Interviewer: The target is a bacterial catechol 2,3-dioxygenase-like lactoylglutathione lyase family enzyme: MKLARVILFTGQIEAMSKFYGDVLGLKKIVTNETGWQEFAAGGARIALHSGPSSPGRKGPKIVFHAKDVAALRETLVARGASFGKVRQGEMFCLCDGKDPDGNPIQLSDR

The starting antibody Fv is: VH: EVQLVQSGAEVKKPGSSVKVSCKASGYTFWGDPMHWVRQAPGQGLEWIGEIYVEFGPTNYNQKFKDRATLTVDKSTSTAYMELSSLRSEDTAVYYCARESFESTPEEVSNIWGQGTLVTVSS VL: DIQMTQSPSSVSASVGDRVTITCKASQGISKFLAWYQQKPGKSPKLLIYAAHYLQSGVPSRFSDSGSGTDFTLTISSLQPEDFATYFCQQDYRTPDTFGGGTKVEIK

In silico complex, binder last:
């Protein structure tokens, strides 16, 4: 089986759509459905569904791969994302952020 | 409202250890990192390390790695910093600070405890 | 580790003066420099988050500039509440490192 999509319920679908589309730069997938929006995320999709948001403080965490974590952080923060400092491990690095609803997200080179 | 309340001032002898507490109130602190920073009298700020409550690494400044231990107790919403093998140059005000990841960079805030004076003298 | 060198160590100024504080990183940190204000006996307060984001509730007389290694904090018209010590911090990569501070004193 393959992961088809992750669905995020949100009370602010316009702001969340702008974040995933304009700020993160994911390609919007046109669906013509009220209260629904999808974005391409490699072989899977991130989907937004109108409804009450209940982001977990612990997760789930959506991780985006980046060949150069520091460079991508620079680009996304310049577009208005909130990503923290690069945390360098021995084998890989990462930085953490949040979307407008407070859902945890991460950039990682692993 | 979110507050960080630290334990009171301590006087310690060289070679002993100190454990400073930092209690979060008004909001849960898991998911956000807790930082520890110190300031010697008349000096600048020095980062000791950071700890995530549930997920993510605990990172130490290499200077303190062999002597500092950061821990948390989720049931009491309290973070701890323990520093061993104390020397006179460890005399400083020790701060905890919560890094708050907000959705926009204009809303990022760090909330700091009031500081705990640790005096190391014979 | 990324070393932060801050100057001057102190400045005497009057209300209404323009104050400029500089901070230099030992290696490139892009725009990821934060600025803090600390008043005597108080904990530090974040003024500017990395990459020139003025924090909500901070007066517009505070601004910063710079990229790479050289950064400045500017107070365009000093107010009585601005007499404090100011620190830079790189927010590029762990471990966190701070500048030595600049004390802004009343003339």
């Amino acid at each position: 089986m393959k992961l088809a999509r992750v669905i995020l319920f949100t009370g602010q679908i316009e702001a969340m759509s702008k974040f995933y589309g304009d700020v993160l730069g994911l390609k919007k997938i046109v669906t013509n459905e009220t209260g629904w929006q999808e974005f391409a995320a490699g072989g899977a999709r991130i989907a937004l569904h109108s409804g009450p948001s209940s982001p977990g403080r612990k997760g789930p965490k959506i991780v985006f791969h980046a060949k150069d974590v520091a460079a991508l952080r620079e680009t996304l923060v310049a577009r208005g994302a909130s990503f923290g400092k690069v945390r360098q491990g021995e084998m890989f690095c990462l930085c953490d952020g949040k979307d407008p609803d407070g859902n945890p997200i991460q950039l990682s080179d692993r | 409202e979110v507050q960080l309340v630290q334990s009171g001032a301590e006087v310690k002898k060289p070679g002993s250890s100190v454990k400073v507490s930092c209690k979060a109130s008004g909001y849960t602190f898991w998911g956000d990192p807790m930082h520890w920073v110190r300031q010697a009298p008349g000096q600048g700020l020095e980062w000791i390390g950071e700890i995530y409550v549930e997920f993510g690494p605990t990172n130490y400044n290499q200077k303190f790695k062999d002597r500092a231990t950061l821990t948390v107790d989720k049931s009491t919403s309290t973070a701890y910093m323990e520093l061993s093998s104390l020397r006179s140059e460890d005399t400083a005000v020790y701060y905890c600070a919560r890094e708050s990841f907000e959705s926009t960079p204009e809303e990022v805030s760090n909330i700091w405890g009031q500081g705990t004076l640790v005096t190391v003298s014979s | 580790d990324i070393q932060m060198t801050q100057s001057p160590s102190s400045v005497s100024a009057s209300v209404g003066d323009r104050v400029t504080i500089t901070c230099k990183a030992s290696q490139g940190i892009s725009k990821f420099l934060a600025w803090y204000q600390q008043k005597p006996g108080k904990s530090p307060k974040l003024l500017i988050y990395a990459a020139h984001y003025l924090q909500s509730g901070v007066p517009s007389r505070f601004s910063d500039s710079g990229s790479g290694t050289d950064f400045t904090l500017t107070i365009s018209s000093l107010q009585p509440e601005d007499f404090a010590t100011y620190f830079c911090q790189q927010d590029y990569r762990t471990p966190d490192t701070f500048g030595g501070g600049t004390k802004v004193e009343i003339k």

Designer: Every structure and effect here is a prediction, and none rests on a binding measurement.

Interviewer: Numbering runs sequentially along each chain, with H: and L: marking the antibody's heavy and light chains and target residues unprefixed. In CDR-L3, L:R93 rests against V86 and hydrogen-bonds to Q88. What does L:R93D do?

Designer: It brings a large predicted loss, and the complex can no longer be modelled reliably. Aspartate is probably too short to reach both partners.

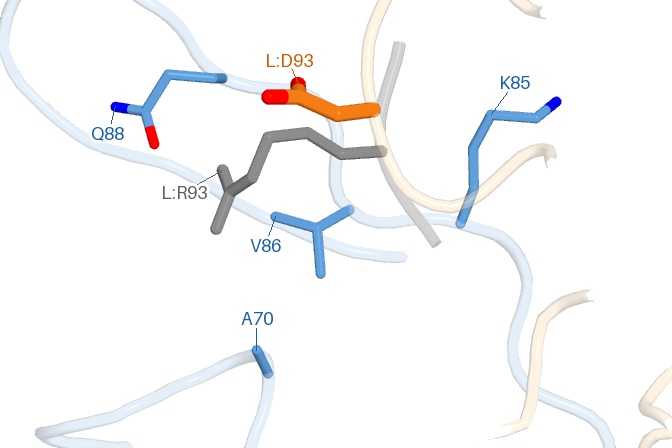
L:R93D overlaid on the earlier pose near A70, K85, V86 and Q88, with the old side chain gray, the new one orange and target residues blue. Dashes in these pictures mark polar contacts in a single prediction; the description keeps to bonds found in a majority of the models.

Interviewer: In CDR-H3, H:E102 hydrogen-bonds through its backbone to S82. What about H:E102G?

Designer: The modelled interface improves, making this variant the incumbent. Glycine only grazes S82 and K98, so the benefit may come from shedding bulk or letting the loop bend more freely.

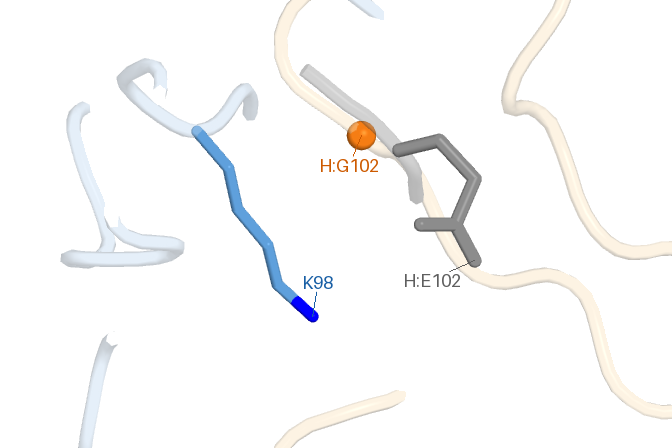
H:E102G beside target K98.

Interviewer: And if that glycine, lightly touching S82 and K98, becomes phenylalanine in H:G102F?

Designer: That is expected to hurt, so glycine stays. The ring lies against K98 and H:F101 gains contact with target D96, but H:S103 leaves P100. A large side chain seems to displace its neighbours.

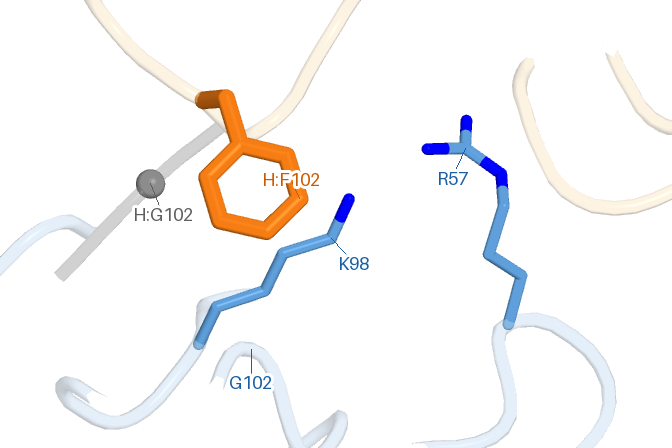
H:G102F with target R57, K98 and G102.

Interviewer: In CDR-H2, H:Y52 leans on R87 and hydrogen-bonds to it and target D96, while H:F55 has no lasting contact. How does H:Y52D/H:F55S fare?

Designer: It is a predicted gain, and both swaps are kept. H:D52 forms a salt bridge with K58, which H:S55 brushes and H:W30 no longer packs against. H:S103 gains hydrogen bonds to the backbones of D99 and P100. Pairing an acid with the lysine is a plausible reason, but neither swap can be credited alone.

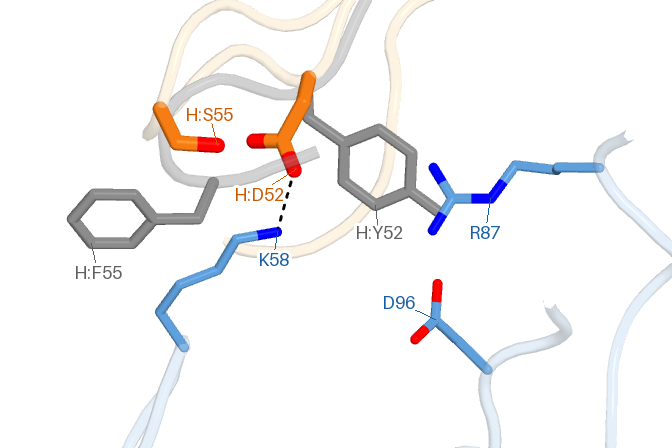
H:Y52D/H:F55S with target K58, R87 and D96.

Interviewer: Back at L:R93, with its V86 and Q88 contacts, what happens with L:R93A?

Designer: The modelled interface deteriorates sharply, leaving no trustworthy placement of the antibody. Alanine adds no negative charge, which suggests that losing the arginine side chain is damaging in itself.

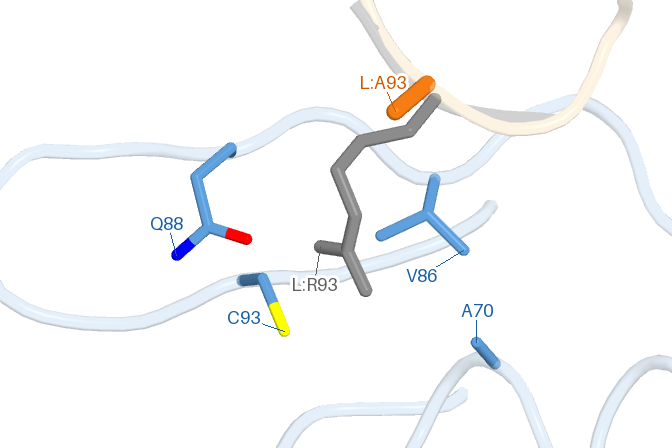
L:R93A with target A70, V86, Q88 and C93.

Interviewer: H:E99 just reaches K85. L:D91 forms salt bridges with R73 and K85, and its backbone hydrogen-bonds to R73. What of H:E99R/L:D91N?

Designer: The pair is predicted to impair binding severely, and no dependable pose emerges. Removing two acids and adding a base probably suits this positively charged patch poorly, though each swap's share is unknown.

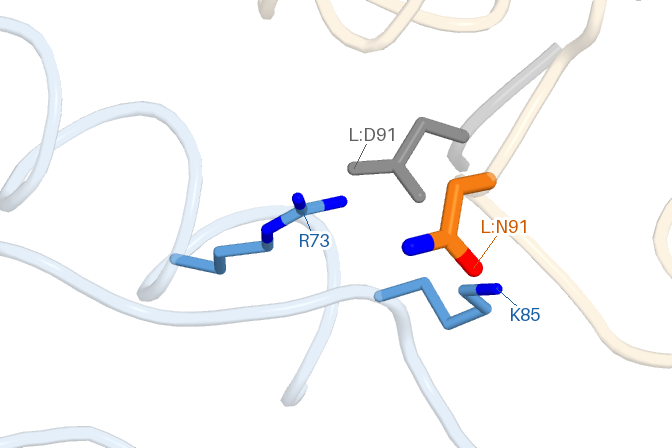
L:D91N overlaid on the earlier pose, with target R73 and K85.

Interviewer: In CDR-L1, L:S30 sits against E74 and hydrogen-bonds to it. What does L:S30T give?

Designer: A large predicted loss. Threonine still touches E74, but without the hydrogen bond, and the backbone bond from H:F101 to K98 goes too. New bonds from L:Y49 to R73 and L:Y53 to the V77 backbone do not compensate. The extra methyl may turn the hydroxyl away from its partner.

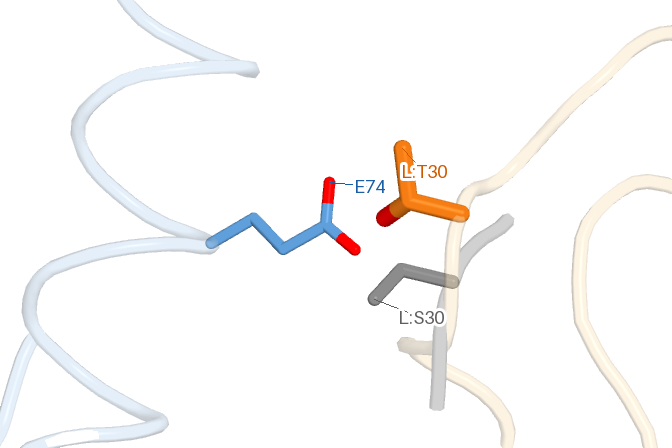
L:S30T beside target E74.

Interviewer: How about L:S30R, replacing the same serine bonded to E74?

Designer: It is expected to hurt badly. Arginine lies along A71 and E74 and forms a salt bridge with the latter, while L:Y49 and L:Y53 gain hydrogen bonds. However, CDR-H3 loses its bonds to K98, D99 and P100. Both replacements are larger than serine and may shift the antibody at that loop's expense.

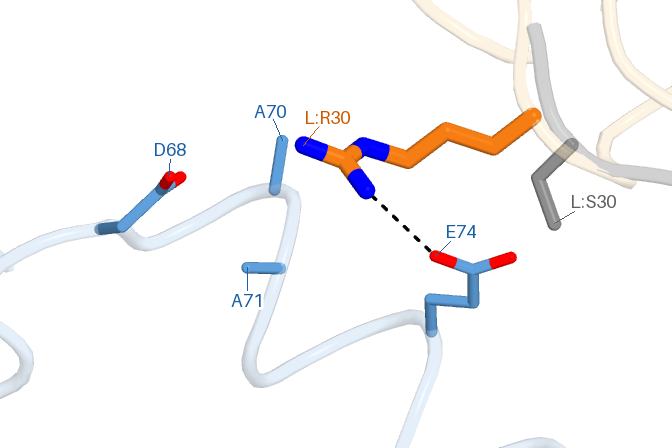
L:S30R with target D68, A70, A71 and E74.

Interviewer: L:R93K puts lysine where arginine meets V86 and Q88. What follows?

Designer: The modelled interface deteriorates greatly. Lysine only skims K85 and V86 and makes no bond to Q88. H:T104 and L:Y53 gain contacts, but CDR-H3 loses its bonds to K98 and D99, and L:S30 its packing against E74. Positive charge alone appears insufficient, as lysine lacks arginine's broad, flat hydrogen-bonding group.

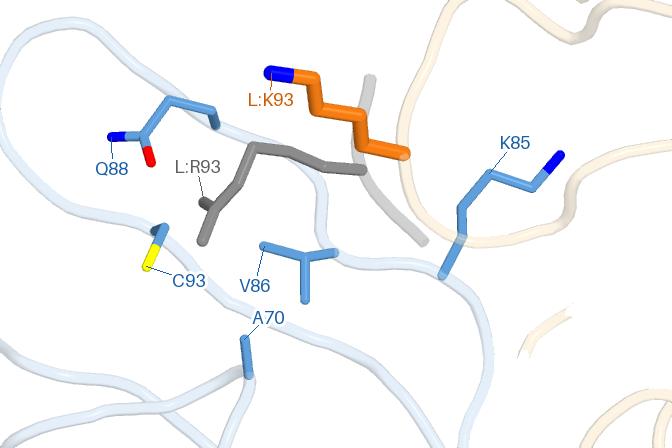
L:R93K with target A70, K85, V86, Q88 and C93.

Interviewer: In CDR-H1, H:W30 now lies against R57. What does H:W30A change?

Designer: The prediction is essentially unchanged, and the incumbent keeps tryptophan. Alanine also contacts R57, so the big ring apparently adds little.

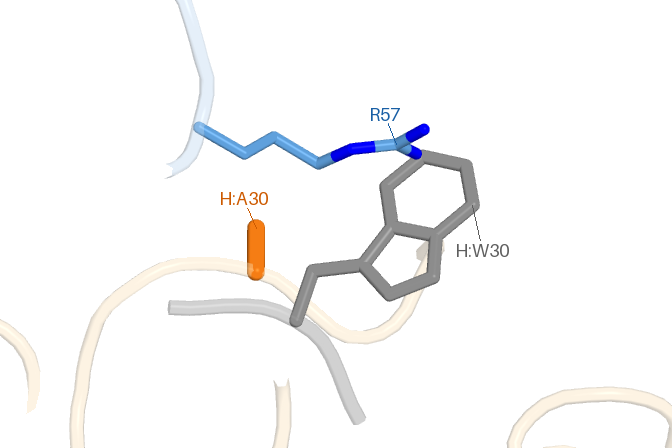
H:W30A beside target R57.

Interviewer: H:N59, in CDR-H2, makes only glancing contact with R87 and Q88. And H:N59W?

Designer: It is predicted to improve binding and joins the incumbent. Tryptophan settles against R87, and H:E50 gains a salt bridge with K85. An aromatic face is a good partner for arginine, and it probably covers surface that asparagine cannot.

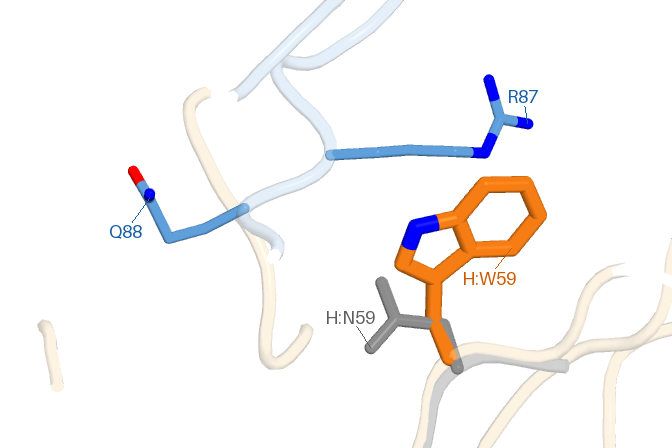
H:N59W with target R87 and Q88.

Interviewer: H:S103 rests on P100 and hydrogen-bonds to its backbone. How does H:S103N compare?

Designer: It comes out about level, so serine remains. Asparagine makes both contacts too, suggesting that either small, neutral, polar side chain can serve.

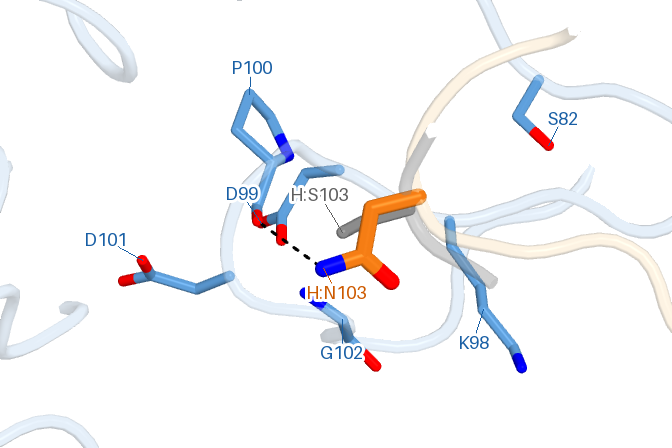
H:S103N with target S82 and the stretch from K98 to G102.

Interviewer: Take that serine on P100 together with L:Y92, which touches A70 and shares a backbone hydrogen bond with V86. What does H:S103D/L:Y92N do?

Designer: It causes a large predicted loss. H:D103 holds no stable contact, while L:N92 keeps the V86 bond and adds a backbone bond to R73 but gives up A70. H:K74 also comes near the like-charged K58. Aspartate cannot donate a side-chain hydrogen bond as serine can, and asparagine lacks tyrosine's ring, so either swap could be responsible.

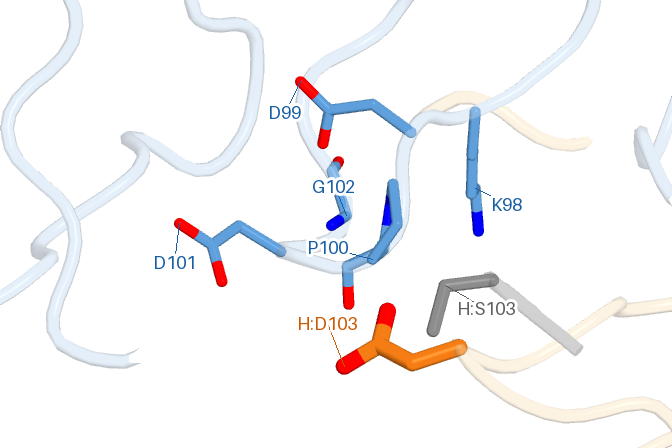
H:S103D with the target stretch from K98 to G102.

Interviewer: L:F32 lies across R73, E74 and V77, and L:D91 holds R73 by a salt bridge and a backbone bond. What about L:F32D/L:D91T?

Designer: This variant is expected to hurt and is set aside. L:D32 takes over the salt bridge, while L:T91 hardly reaches R73 or K85. L:Y92 replaces L:S30 as the hydrogen-bond partner of E74. Relocating the acid may not repay the lost packing against this helix, though the two effects cannot be separated.

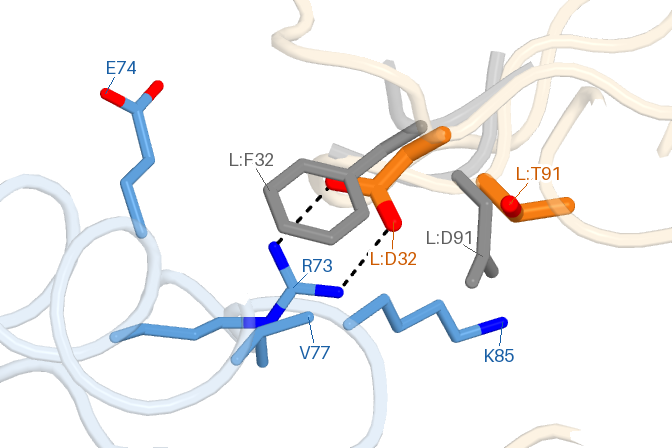
L:F32D/L:D91T with target R73, E74, V77 and K85.

Interviewer: H:E54 leans on K58, and L:R93 still meets V86 and Q88. How does H:E54D/L:R93W fare?

Designer: It is predicted to impair binding, so the incumbent stands. H:D54 still touches K58, and tryptophan bonds to Q88 while covering A70, V86, Q88 and C93. Those contacts do not explain the loss. It may arise because H:S103 loses its bond to P100 and H:K74 approaches K58, but neither swap can be singled out.

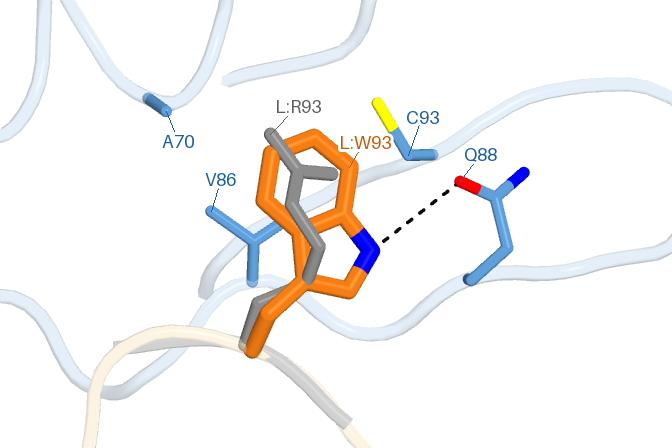
L:R93W with target A70, V86, Q88 and C93.

Interviewer: Which variant ranks highest overall?

Designer: The one carrying H:Y52D/H:F55S/H:N59W/H:E102G, a large predicted gain over the start with a confidently modelled interface. Its sequence is: VH: EVQLVQSGAEVKKPGSSVKVSCKASGYTFWGDPMHWVRQAPGQGLEWIGEIDVESGPTWYNQKFKDRATLTVDKSTSTAYMELSSLRSEDTAVYYCARESFGSTPEEVSNIWGQGTLVTVSS VL: DIQMTQSPSSVSASVGDRVTITCKASQGISKFLAWYQQKPGKSPKLLIYAAHYLQSGVPSRFSDSGSGTDFTLTISSLQPEDFATYFCQQDYRTPDTFGGGTKVEIK

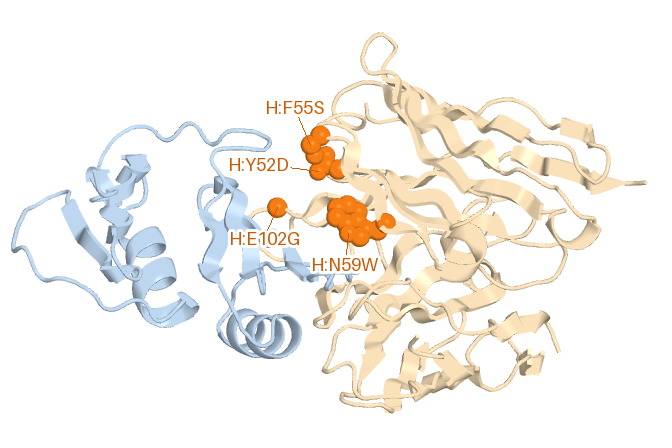
The whole final complex, with the target pale blue, the antibody pale orange and side chains that differ from the start as orange spheres.

Interviewer: What does this target want from a binder?

Designer: The predictions favor acids facing its basic residues: H:D52 at K58, H:E50 at K85 and R87, L:D91 at R73 and L:D96 at K85. Aromatic rings supply packing, with H:W59 on R87, L:F32 on the helix bearing R73 and V77, L:Y92 on A70 and H:F101 on G84. Of these acids and rings, only H:W59 has the support of a single swap. The others rest on modelled contacts or paired swaps.

On the light chain, the predictions favor serine at L:30 for its bond to E74, and arginine at L:93 to span V86 and Q88, flanked by backbone bonds from L:Y92 and L:T94 to V86. In CDR-H3, they favor glycine at H:102 and a small, neutral hydrogen-bond donor at H:103 facing P100. H:30 accepts either alanine or tryptophan.

They argue against bulk at H:102 or L:30, against making the surface opposite R73 and K85 more positive, and against assuming that lysine can stand in for L:R93. A new local contact is also a poor bargain in these models when it comes with CDR-H3 loosening its hold on K98 to P100.